# An antibody Fv against a CsbD family protein

## The starting interface

The starting design was an antibody Fv whose heavy chain (HC) and light chain (LC) lay across the helices and connecting loops of a CsbD family protein from Hyphomicrobiales. All structures and binding outcomes described here were predicted by computation, and none was measured.

Target sequence: MDWNRVEGNWKQIKGKVKEQWGRLTDDDLDVIAGKRDQLEGKIQDRYGLEKDRVRTEIDEWYKRQGW

Starting design: VH: QVQLLESGAVLARPGTSVKISCKASGFTLRMTFMHWVKQRPGQGLEWIGGNLPGFGKTMYDPKFQGRVTITADTSTSTVFMELSSLRSEDTAVYYCAREGDGNIAYWGQGTLVTVSS VL: DIQMTQSPSSLSASVGDRVTITCKASQDIKKFLSWYQQKPEKAPKSLIYYADNLEDGVPSRFSGSGSGTDYTLTISSLQPEDFATYYCLQSNAPPWTFGGGTKVEIK

The two are predicted to dock like this:
């Protein structure tokens, strides 16, 4: 996993993030700014899930993108 | 294309139960909150509850707690709502719906439940 | 529970009029407010989410605004197809709660 690619291309990628996690607001996406820890925290807050579960979902989502 | 297809109309007697199914297509049921909304004839919309299928997370409005059970079968992409101890005020259209961007973005066609003695 | 007070409960307006519908929450809902249109015998249709984001395919004459406890749906130039009942929904905290609805009738 190369999360640096996500951070460096956040403007192009954030739409796919919002498509997967519709509870994230546009304001949330601005705060996240492509940083993995911020994404984990916002998904945890909006979905009421534990961090280990959120990390698994992000990892599986990243794999499906074929990056 | 997101589609939600609910089971057909039900005529029920007071004190019995009804279980409505909602078949989802065009999206992955996992990581998607599903909702149920009640509308009595000529009345407004009332949120019953929702769930996050595959995670065992379920929420109910306290007014329905104890009489409503929301479940899902992710292998068939189907969500269920069971309402027990039916009363006349349960006569309503029941909508299955998919959460979108923190809202209820996609709605099923509605299931009419009629409770009569 | 968060109470949503929607006003007016009904209104009559002419084609071309500017229509304004308001929802007031009993506490801060942090822009987690959405708007719905419902025509008779039909499921509701999502118009606006997160207070001011227009859903795809919704005409630009619809707009939303507000923050905190006060939110507004505006139809800038009412059209014949806008005859419907409108609802707000707060999704900040369970139980999610709808406003009582606003029936828009065309004169």
């Amino acid at each position: 996993m190369d999360w640096n690619r996500v951070e460096g291309n956040w403007k192009q990628i954030k739409g796919k993030v919002k498509e997967q996690w519709g509870r994230l607001t546009d304001d949330d996406l601005d705060v996240i700014a492509g940083k993995r820890d911020q994404l984990e925290g916002k998904i945890q807050d909006r979905y009421g899930l534990e961090k280990d579960r959120v990390r698994t979902e992000i990892d599986e989502w990243y794999k499906r993108q074929g990056w | 294309q997101v589609q939600l297809l609910e089971s057909g109309a039900v005529l029920a007697r007071p004190g019995t139960s009804v279980k409505i199914s909602c078949k989802a297509s065009g999206f992955t049921l996992r990581m998607t909150f599903m909702h149920w909304v009640k509308q009595r004839p000529g009345q407004g919309l009332e949120w019953i509850g929702g769930n996050l299928p595959g995670f065992g997370k379920t929420m109910y409005d306290p007014k329905f707690q104890g009489r409503v059970t929301i479940t899902a079968d992710t292998s068939t992409s189907t969500v269920f709502m069971e309402l027990s101890s039916l009363r006349s005020e349960d006569t309503a259209v029941y909508y299955c719906a998919r959460e979108g961007d923190g809202n209820i973005a996609y709605w099923g066609q509605g299931t009419l439940v009629t409770v009569s003695s | 529970d968060i109470q949503m007070t929607q006003s007016p409960s009904s209104l009559s307006a002419s084609v071309g009029d500017r229509v304004t519908i308001t929802c007031k929450a009993s506490q801060d809902i942090k822009k987690f407010l959405s708007w719905y249109q419902q025509k008779p015998e039909k499921a509701p249709k999502s118009l606006i989410y997160y207070a001011d984001n227009l859903e795809d395919g919704v005409p630009s004459r619809f707009s939303g605004s507000g923050s905190g406890t006060d939110y507004t749906l505006t139809i800038s130039s009412l059209q014949p197809e806008d005859f419907a009942t409108y609802y707000c929904l707060q999704s900040n905290a369970p139980p999610w709660t709808f406003g009582g609805g606003t029936k828009v009738e065309i004169k």

Residues are numbered sequentially along each chain, rather than by an antibody scheme. The HC made most of the contacts. Its Met31, Phe33, Leu52 and Phe55 together covered target Tyr47 and Leu49 and their surroundings, while Lys57 rested on target Gly48. Salt bridges joined HC Arg30 to target Glu57 and Glu60, HC Glu99 to target Arg23, and HC Asp101 to target Lys18. On one flank, LC Phe32 and Tyr50 met target Thr25.

Each trial was compared with the template, the best design up to that point, which was initially the starting design.

## The target's Tyr47–Leu49 patch and Arg23 loop

Trial 1 changed HC methionine 31 to phenylalanine, phenylalanine 55 to alanine and lysine 57 to glycine, and was predicted to destabilize the complex severely. In the template, these residues covered target Tyr47, Gly48, Leu49, Arg53 and Glu57. The variant could not be placed reliably, so here, as in similar cases, explanations rest on the template's contacts. Shortening two side chains and stiffening another probably spoiled the fit.

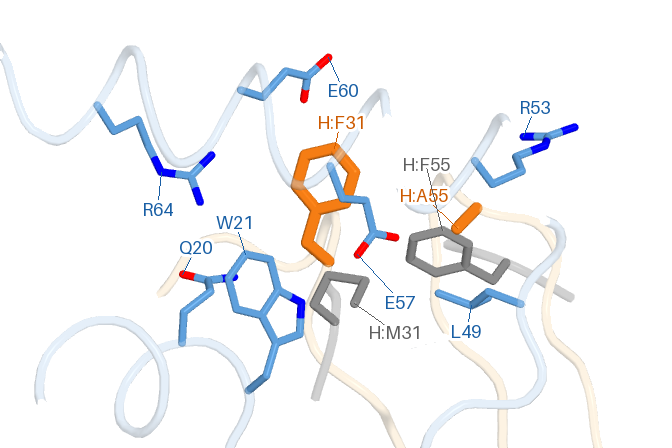
HC methionine 31 to phenylalanine and phenylalanine 55 to alanine near target Leu49, Arg53 and Glu57, with old side chains gray, new ones orange and target residues blue. Here and below, any dashes link polar atoms that lie close in one sampled model; the text follows the consensus of the predictions, so the two can differ.

In trial 2, HC leucine 52 to phenylalanine, LC tyrosine 50 to serine and LC asparagine 53 to serine were predicted to be strongly destabilizing, leaving the binding position uncertain. A ring may have crowded target Leu49, against which HC Leu52 had fitted. Serine was probably too short to replace LC Tyr50 against target Thr25 or in its hydrogen bond to Asp27. LC Asn53 had only grazed target Asp26.

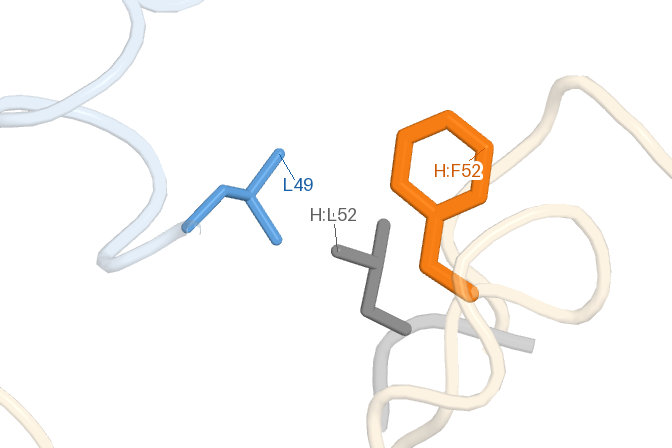
HC leucine 52 to phenylalanine beside target Leu49.

Trial 3 combined HC arginine 30 to proline, phenylalanine 33 to leucine and glycine 100 to isoleucine. A large loss of stability was predicted, with no dependable arrangement of the partners. Proline could not form the salt bridges of HC Arg30, and leucine lacked the flat ring that had lain against target Arg23 and Tyr47. HC Gly100 had been only marginally in contact.

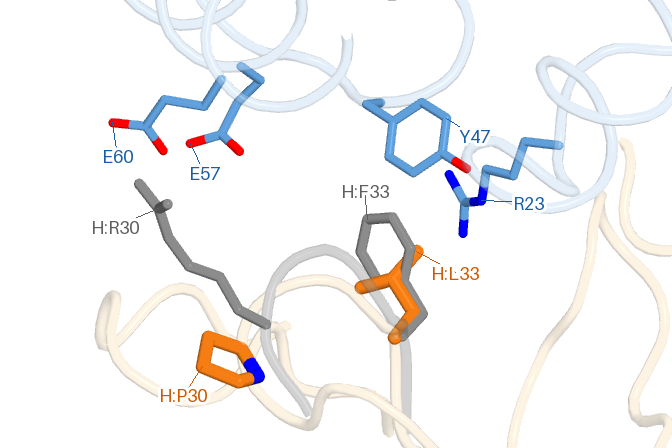
HC phenylalanine 33 to leucine and arginine 30 to proline, overlaid on the template's pose, with target Arg23, Tyr47, Glu57 and Glu60.

HC glycine 102 to threonine and LC tyrosine 49 to glycine, in trial 4, were predicted to destabilize the complex greatly, and its geometry became uncertain. The contacts did not explain this: HC Gly102 only brushed target Gly22 and Arg23, and LC Tyr49, a framework residue, had no consistent contact. Losing that tyrosine may have deprived nearby loops of support.

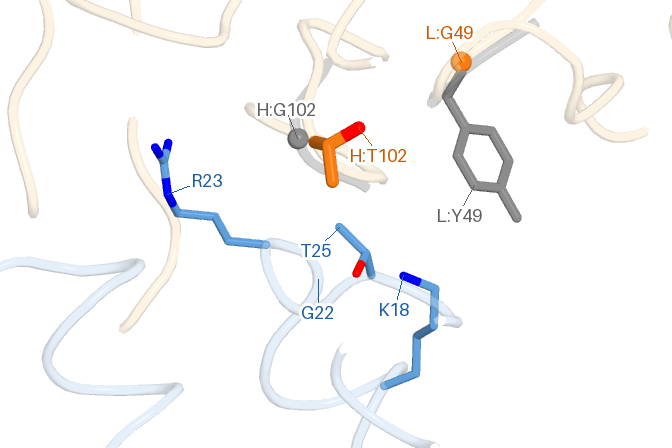
HC glycine 102 to threonine and LC tyrosine 49 to glycine, with target Lys18, Gly22, Arg23 and Thr25.

## The target's Glu57 helix and the LC flank

Trial 5 changed HC phenylalanine 55 to tyrosine and LC phenylalanine 32 to tryptophan, leaving predicted stability essentially unchanged. HC Tyr55 kept the contacts with target Leu49, Arg53 and Glu57 and added a hydrogen bond to Glu57. LC Trp32 still met target Thr25 but no longer Arg46, and LC Tyr50 lost its hydrogen bond to target Asp27. Gains and losses may have cancelled, and neither replacement was retained.

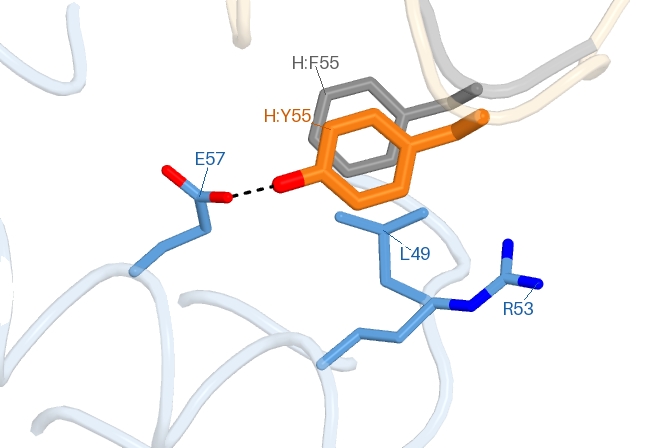
HC phenylalanine 55 to tyrosine among target Leu49, Arg53 and Glu57.

For trial 6, HC arginine 30 to aspartate, HC lysine 57 to threonine and LC lysine 31 to histidine, the prediction was severe destabilization without a well-defined complex. Aspartate put a negative charge where arginine had paired with target Glu57 and Glu60, so repulsion was plausible. The shorter threonine may also have missed target Gly48, whereas LC Lys31 had scarcely reached target Asp27.

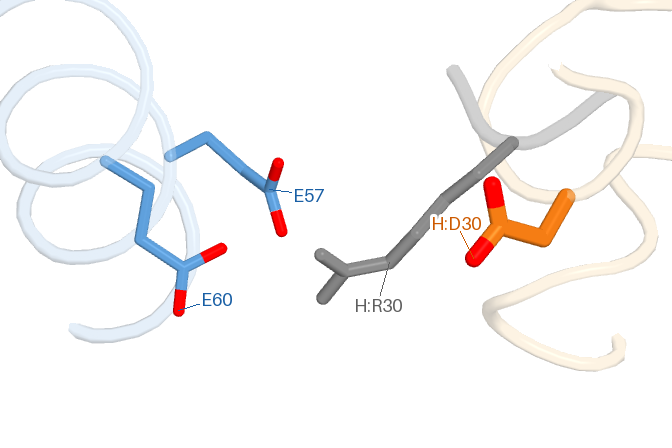
HC arginine 30 to aspartate, overlaid on the template's pose, near target Glu57 and Glu60.

Trial 7 paired HC phenylalanine 33 to isoleucine with HC methionine 59 to proline and was predicted to be highly destabilizing. No reliable placement emerged. Branched isoleucine was probably a poor substitute for a ring against target Arg23 and Tyr47. HC Met59 had little contact, although proline could have distorted the backbone there.

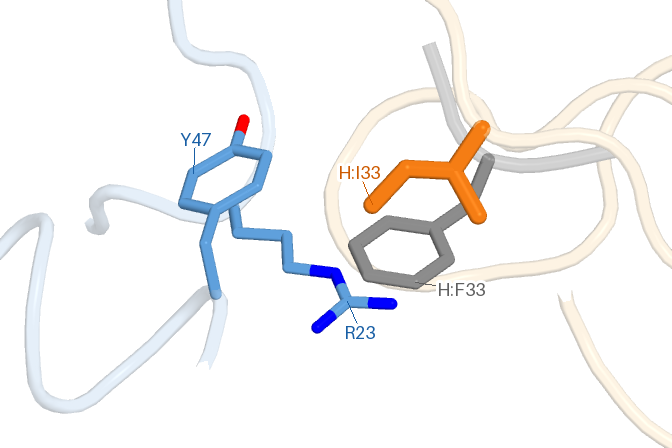
HC phenylalanine 33 to isoleucine beside target Arg23 and Tyr47.

In trial 8, HC phenylalanine 33 to serine, glycine 54 to serine and phenylalanine 55 to tryptophan were predicted to destabilize the complex sharply, leaving its arrangement unresolved. Serine removed most of the surface facing target Arg23 and Tyr47. The other two replacements added bulk near target Arg53, where space may have been limited.

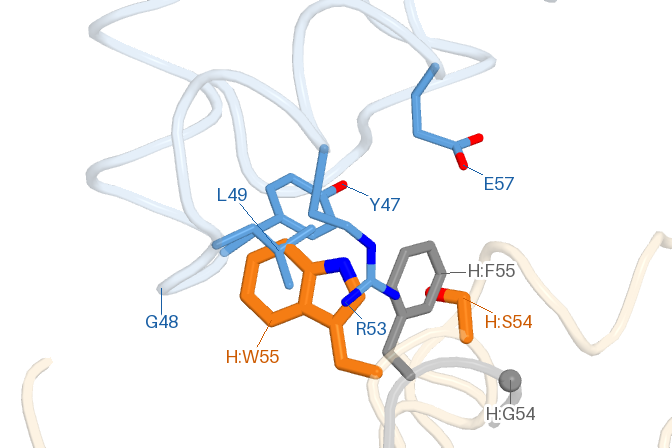
HC phenylalanine 55 to tryptophan and glycine 54 to serine, overlaid on the template's pose, near target Leu49, Arg53 and Glu57.

Trial 9, HC glycine 54 to lysine with LC tyrosine 50 to arginine, lowered predicted stability and gave no trustworthy binding geometry. Lysine brought a positive charge close to target Arg53. Arginine might in principle have paired with target Asp27, but it replaced the ring that had rested on Thr25.

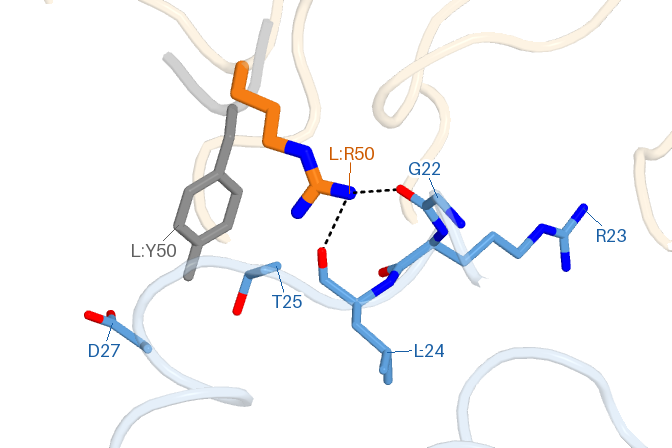
LC tyrosine 50 to arginine near target Arg23, Thr25 and Asp27.

## The aromatic contacts of CDR-H1 and CDR-H2

Trial 10 changed HC threonine 32 to alanine, HC phenylalanine 33 to methionine and LC tryptophan 96 to leucine. Predicted stability fell steeply, and the Fv's position was uncertain. HC Thr32 had no regular contact, and LC Trp96 only skimmed target Arg23. Every variant lacking HC Phe33 had fared badly, suggesting that its ring mattered, although it was never replaced alone.

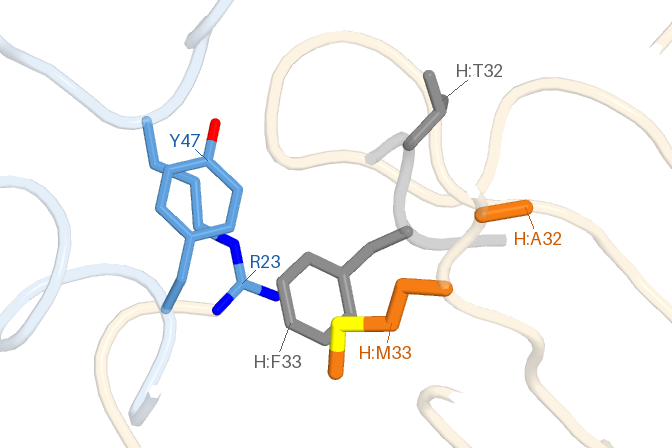
HC phenylalanine 33 to methionine and threonine 32 to alanine, with target Arg23 and Tyr47.

HC phenylalanine 55 to alanine and LC lysine 30 to arginine, in trial 11, were predicted to destabilize the complex, which could not be modelled with confidence. The LC replacement conserved charge at a position without lasting target contact. The likelier cause was therefore the loss of the ring spanning target Leu49, Arg53 and Glu57.

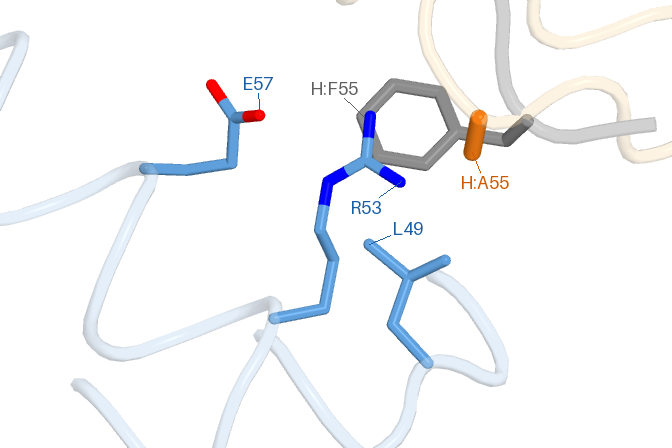
HC phenylalanine 55 to alanine, with target Leu49, Arg53 and Glu57.

Trial 12 combined HC methionine 31 to phenylalanine, HC phenylalanine 55 to alanine and LC asparagine 53 to lysine. The predicted destabilization was large, again without a settled placement. This trial and trial 1 both fared worse than trial 11, hinting that a rigid ring fitted less well than flexible HC Met31 among target Tyr47, Leu49 and Glu57. The accompanying replacements differed, however.

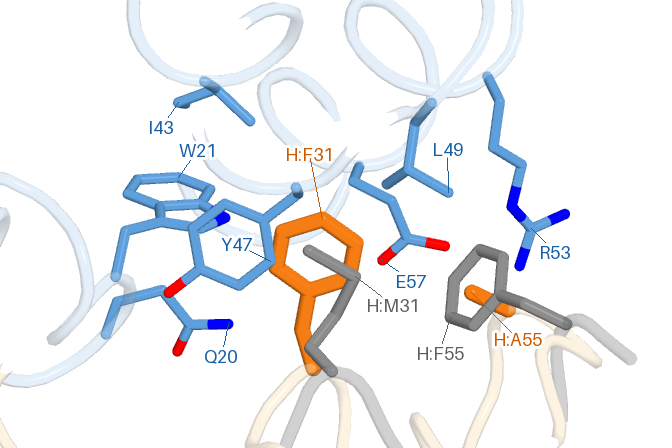
HC methionine 31 to phenylalanine and phenylalanine 55 to alanine, with target Trp21, Tyr47, Leu49 and Glu57.

In trial 13, HC phenylalanine 55 to glutamate and aspartate 101 to leucine reduced predicted stability and left the binding mode unclear. Glutamate exchanged a ring for a charge that might attract target Arg53 but repel Glu57. Leucine could not maintain the salt bridge to target Lys18.

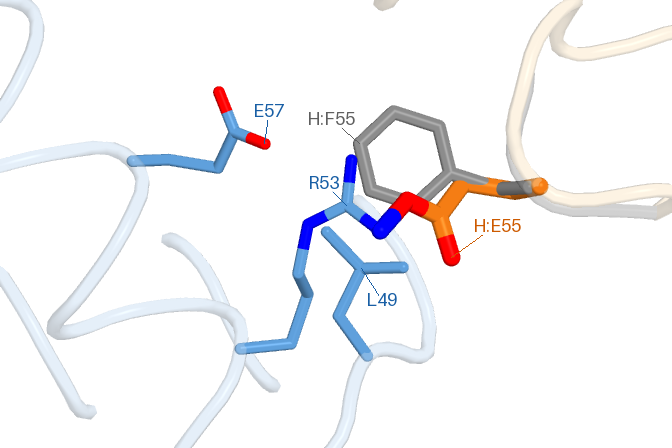
HC phenylalanine 55 to glutamate among target Leu49, Arg53 and Glu57.

## The target's Gln20–Arg23 segment

Trial 14 changed HC leucine 29 to tyrosine, HC phenylalanine 55 to tyrosine and LC serine 91 to aspartate, and was predicted to stabilize the complex greatly. Unlike the leucine, HC Tyr29 engaged the target, lying against Arg64 and making a backbone hydrogen bond with Gln20. HC Tyr55 again hydrogen-bonded to target Glu57, while LC position 91 still had no consistent contact.

HC Arg30 gave up its salt bridge with target Glu57, settled against Glu19 and Gln20, and hydrogen-bonded to the Glu19 backbone. The bridge from HC Asp101 to target Lys18 was also lost. The wider reach of CDR-H1 may have outweighed these losses, but no replacement was isolated. All three entered the template.

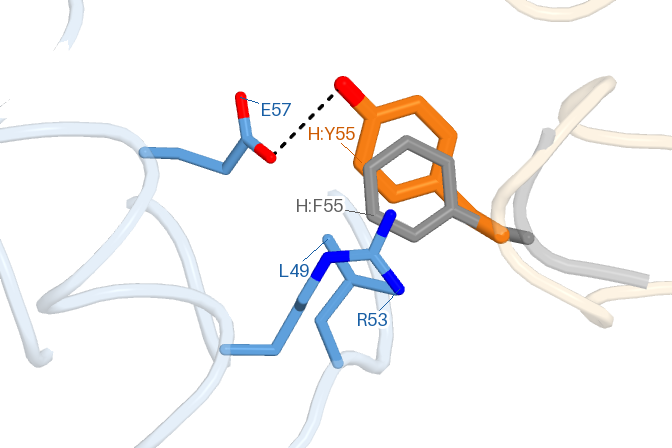
HC phenylalanine 55 to tyrosine, with target Leu49, Arg53 and Glu57.

Trial 15, HC glycine 100 to valine with HC glycine 102 to leucine, was predicted to stabilize the complex further. HC Gly102 had shared a backbone hydrogen bond with target Gly22, whereas the leucine lay against Arg23, whose long side chain offers nonpolar surface. HC Val100 lost the glycine's faint contact with target Gly22, but may have helped shape the loop.

Elsewhere, backbone hydrogen bonds formed between LC Asp91 and target Arg23, HC Tyr55 and target Arg53, and HC Lys57 and target Gly48. HC Tyr55 lost its contact with target Leu49 and its hydrogen bond to Glu57, and HC Arg30 no longer rested on target Gln20. Both replacements were carried forward.

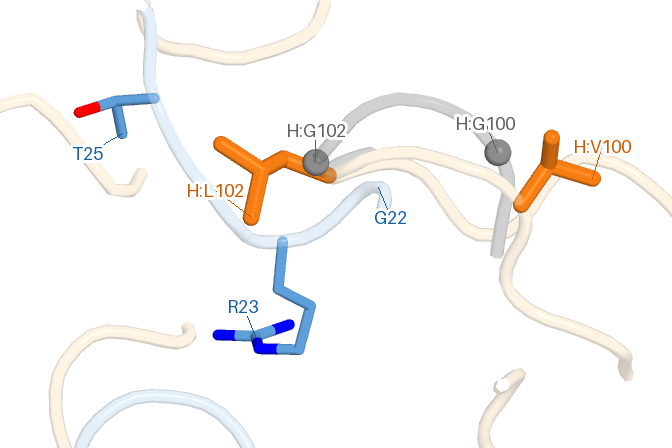
HC glycine 102 to leucine and glycine 100 to valine near target Gly22, Arg23 and Thr25.

In trial 16, HC leucine 52 to valine, HC tyrosine 55 to tryptophan and LC aspartate 91 to tyrosine were predicted to destabilize the complex severely, with no reliable placement. Valine may have fallen short of target Tyr47 and Leu49, and tryptophan may have crowded Arg53 and Glu57. Tyrosine also removed the charge with which LC Asp91 formed a salt bridge to target Arg23 in the template.

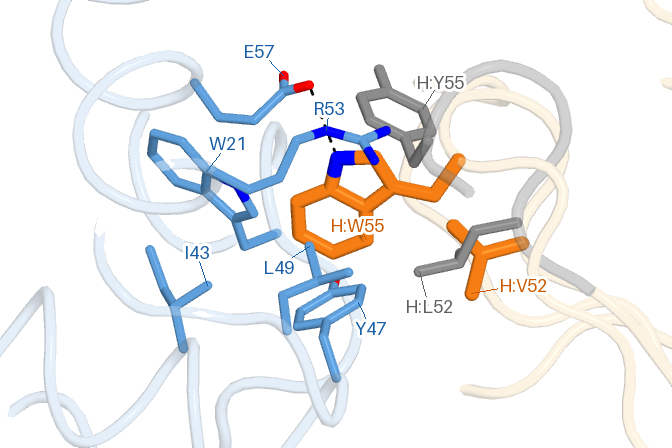
HC tyrosine 55 to tryptophan and leucine 52 to valine near target Tyr47, Leu49, Arg53 and Glu57.

Trial 17 changed HC tyrosine 29 to arginine and leucine 102 to proline, a pair predicted to destabilize the complex. HC Arg29 only grazed target Gln20, losing the hydrogen bond there and the contact with Arg64, perhaps through charge repulsion. HC Pro102 brushed target Lys18 and Gly22 instead of covering Arg23.

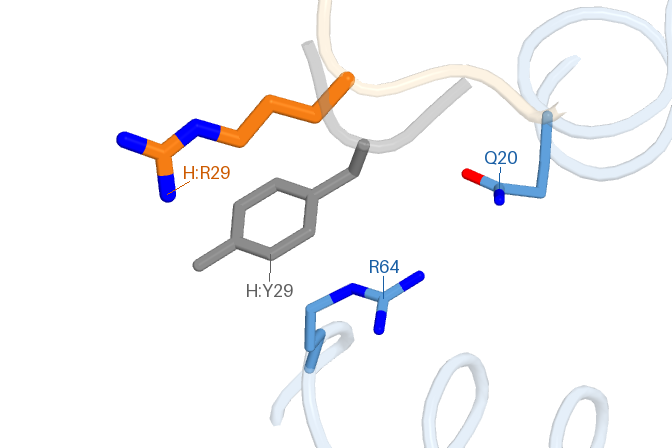
HC tyrosine 29 to arginine, with target Gln20 and Arg64.

## The interface as a whole

The best design was that of trial 15, with a confidently modelled interface and far greater predicted stability than the start. It carried HC Tyr29, Tyr55, Val100 and Leu102, together with LC Asp91.

Final design: VH: QVQLLESGAVLARPGTSVKISCKASGFTYRMTFMHWVKQRPGQGLEWIGGNLPGYGKTMYDPKFQGRVTITADTSTSTVFMELSSLRSEDTAVYYCAREVDLNIAYWGQGTLVTVSS VL: DIQMTQSPSSLSASVGDRVTITCKASQDIKKFLSWYQQKPEKAPKSLIYYADNLEDGVPSRFSGSGSGTDYTLTISSLQPEDFATYYCLQDNAPPWTFGGGTKVEIK

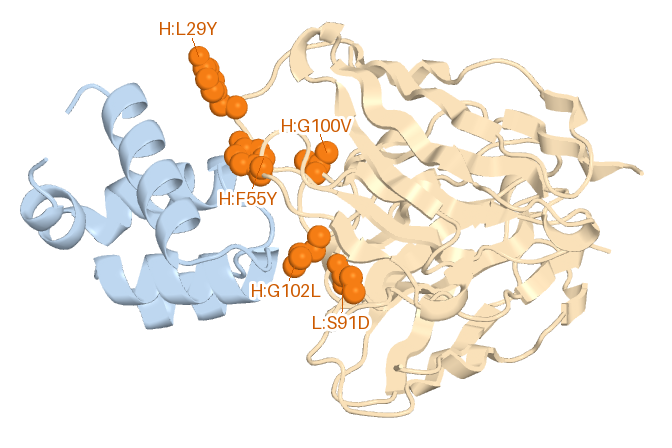
The final complex, with the target pale blue, the binder pale orange and side chains differing from the start as orange spheres.

Because replacements always came in groups, preferences at single positions remained inferences. The predictions favored covering target Tyr47 and Leu49 with flexible methionine at HC 31 and leucine at HC 52, beside phenylalanine or tyrosine at HC 55 against target Arg53 and Glu57. Around target Arg23 they favored both nonpolar and acidic partners: HC Phe33 and Leu102 for packing, and HC Glu99 and LC Asp91 for salt bridges. At the edges, the preferred design placed HC Tyr29 against target Arg64, HC Arg30 at the target Glu19 backbone, and the rings of LC Phe32 and Tyr50 on target Thr25.

The predictions disfavored variants that removed the rings at HC 33, HC 55 or LC 50, enlarged HC 31 or 54, resized HC 52, or put tryptophan at HC 55. They also argued against placing like charges together, as with aspartate at HC 30 near target Glu57 or arginine at HC 29 near target Arg64.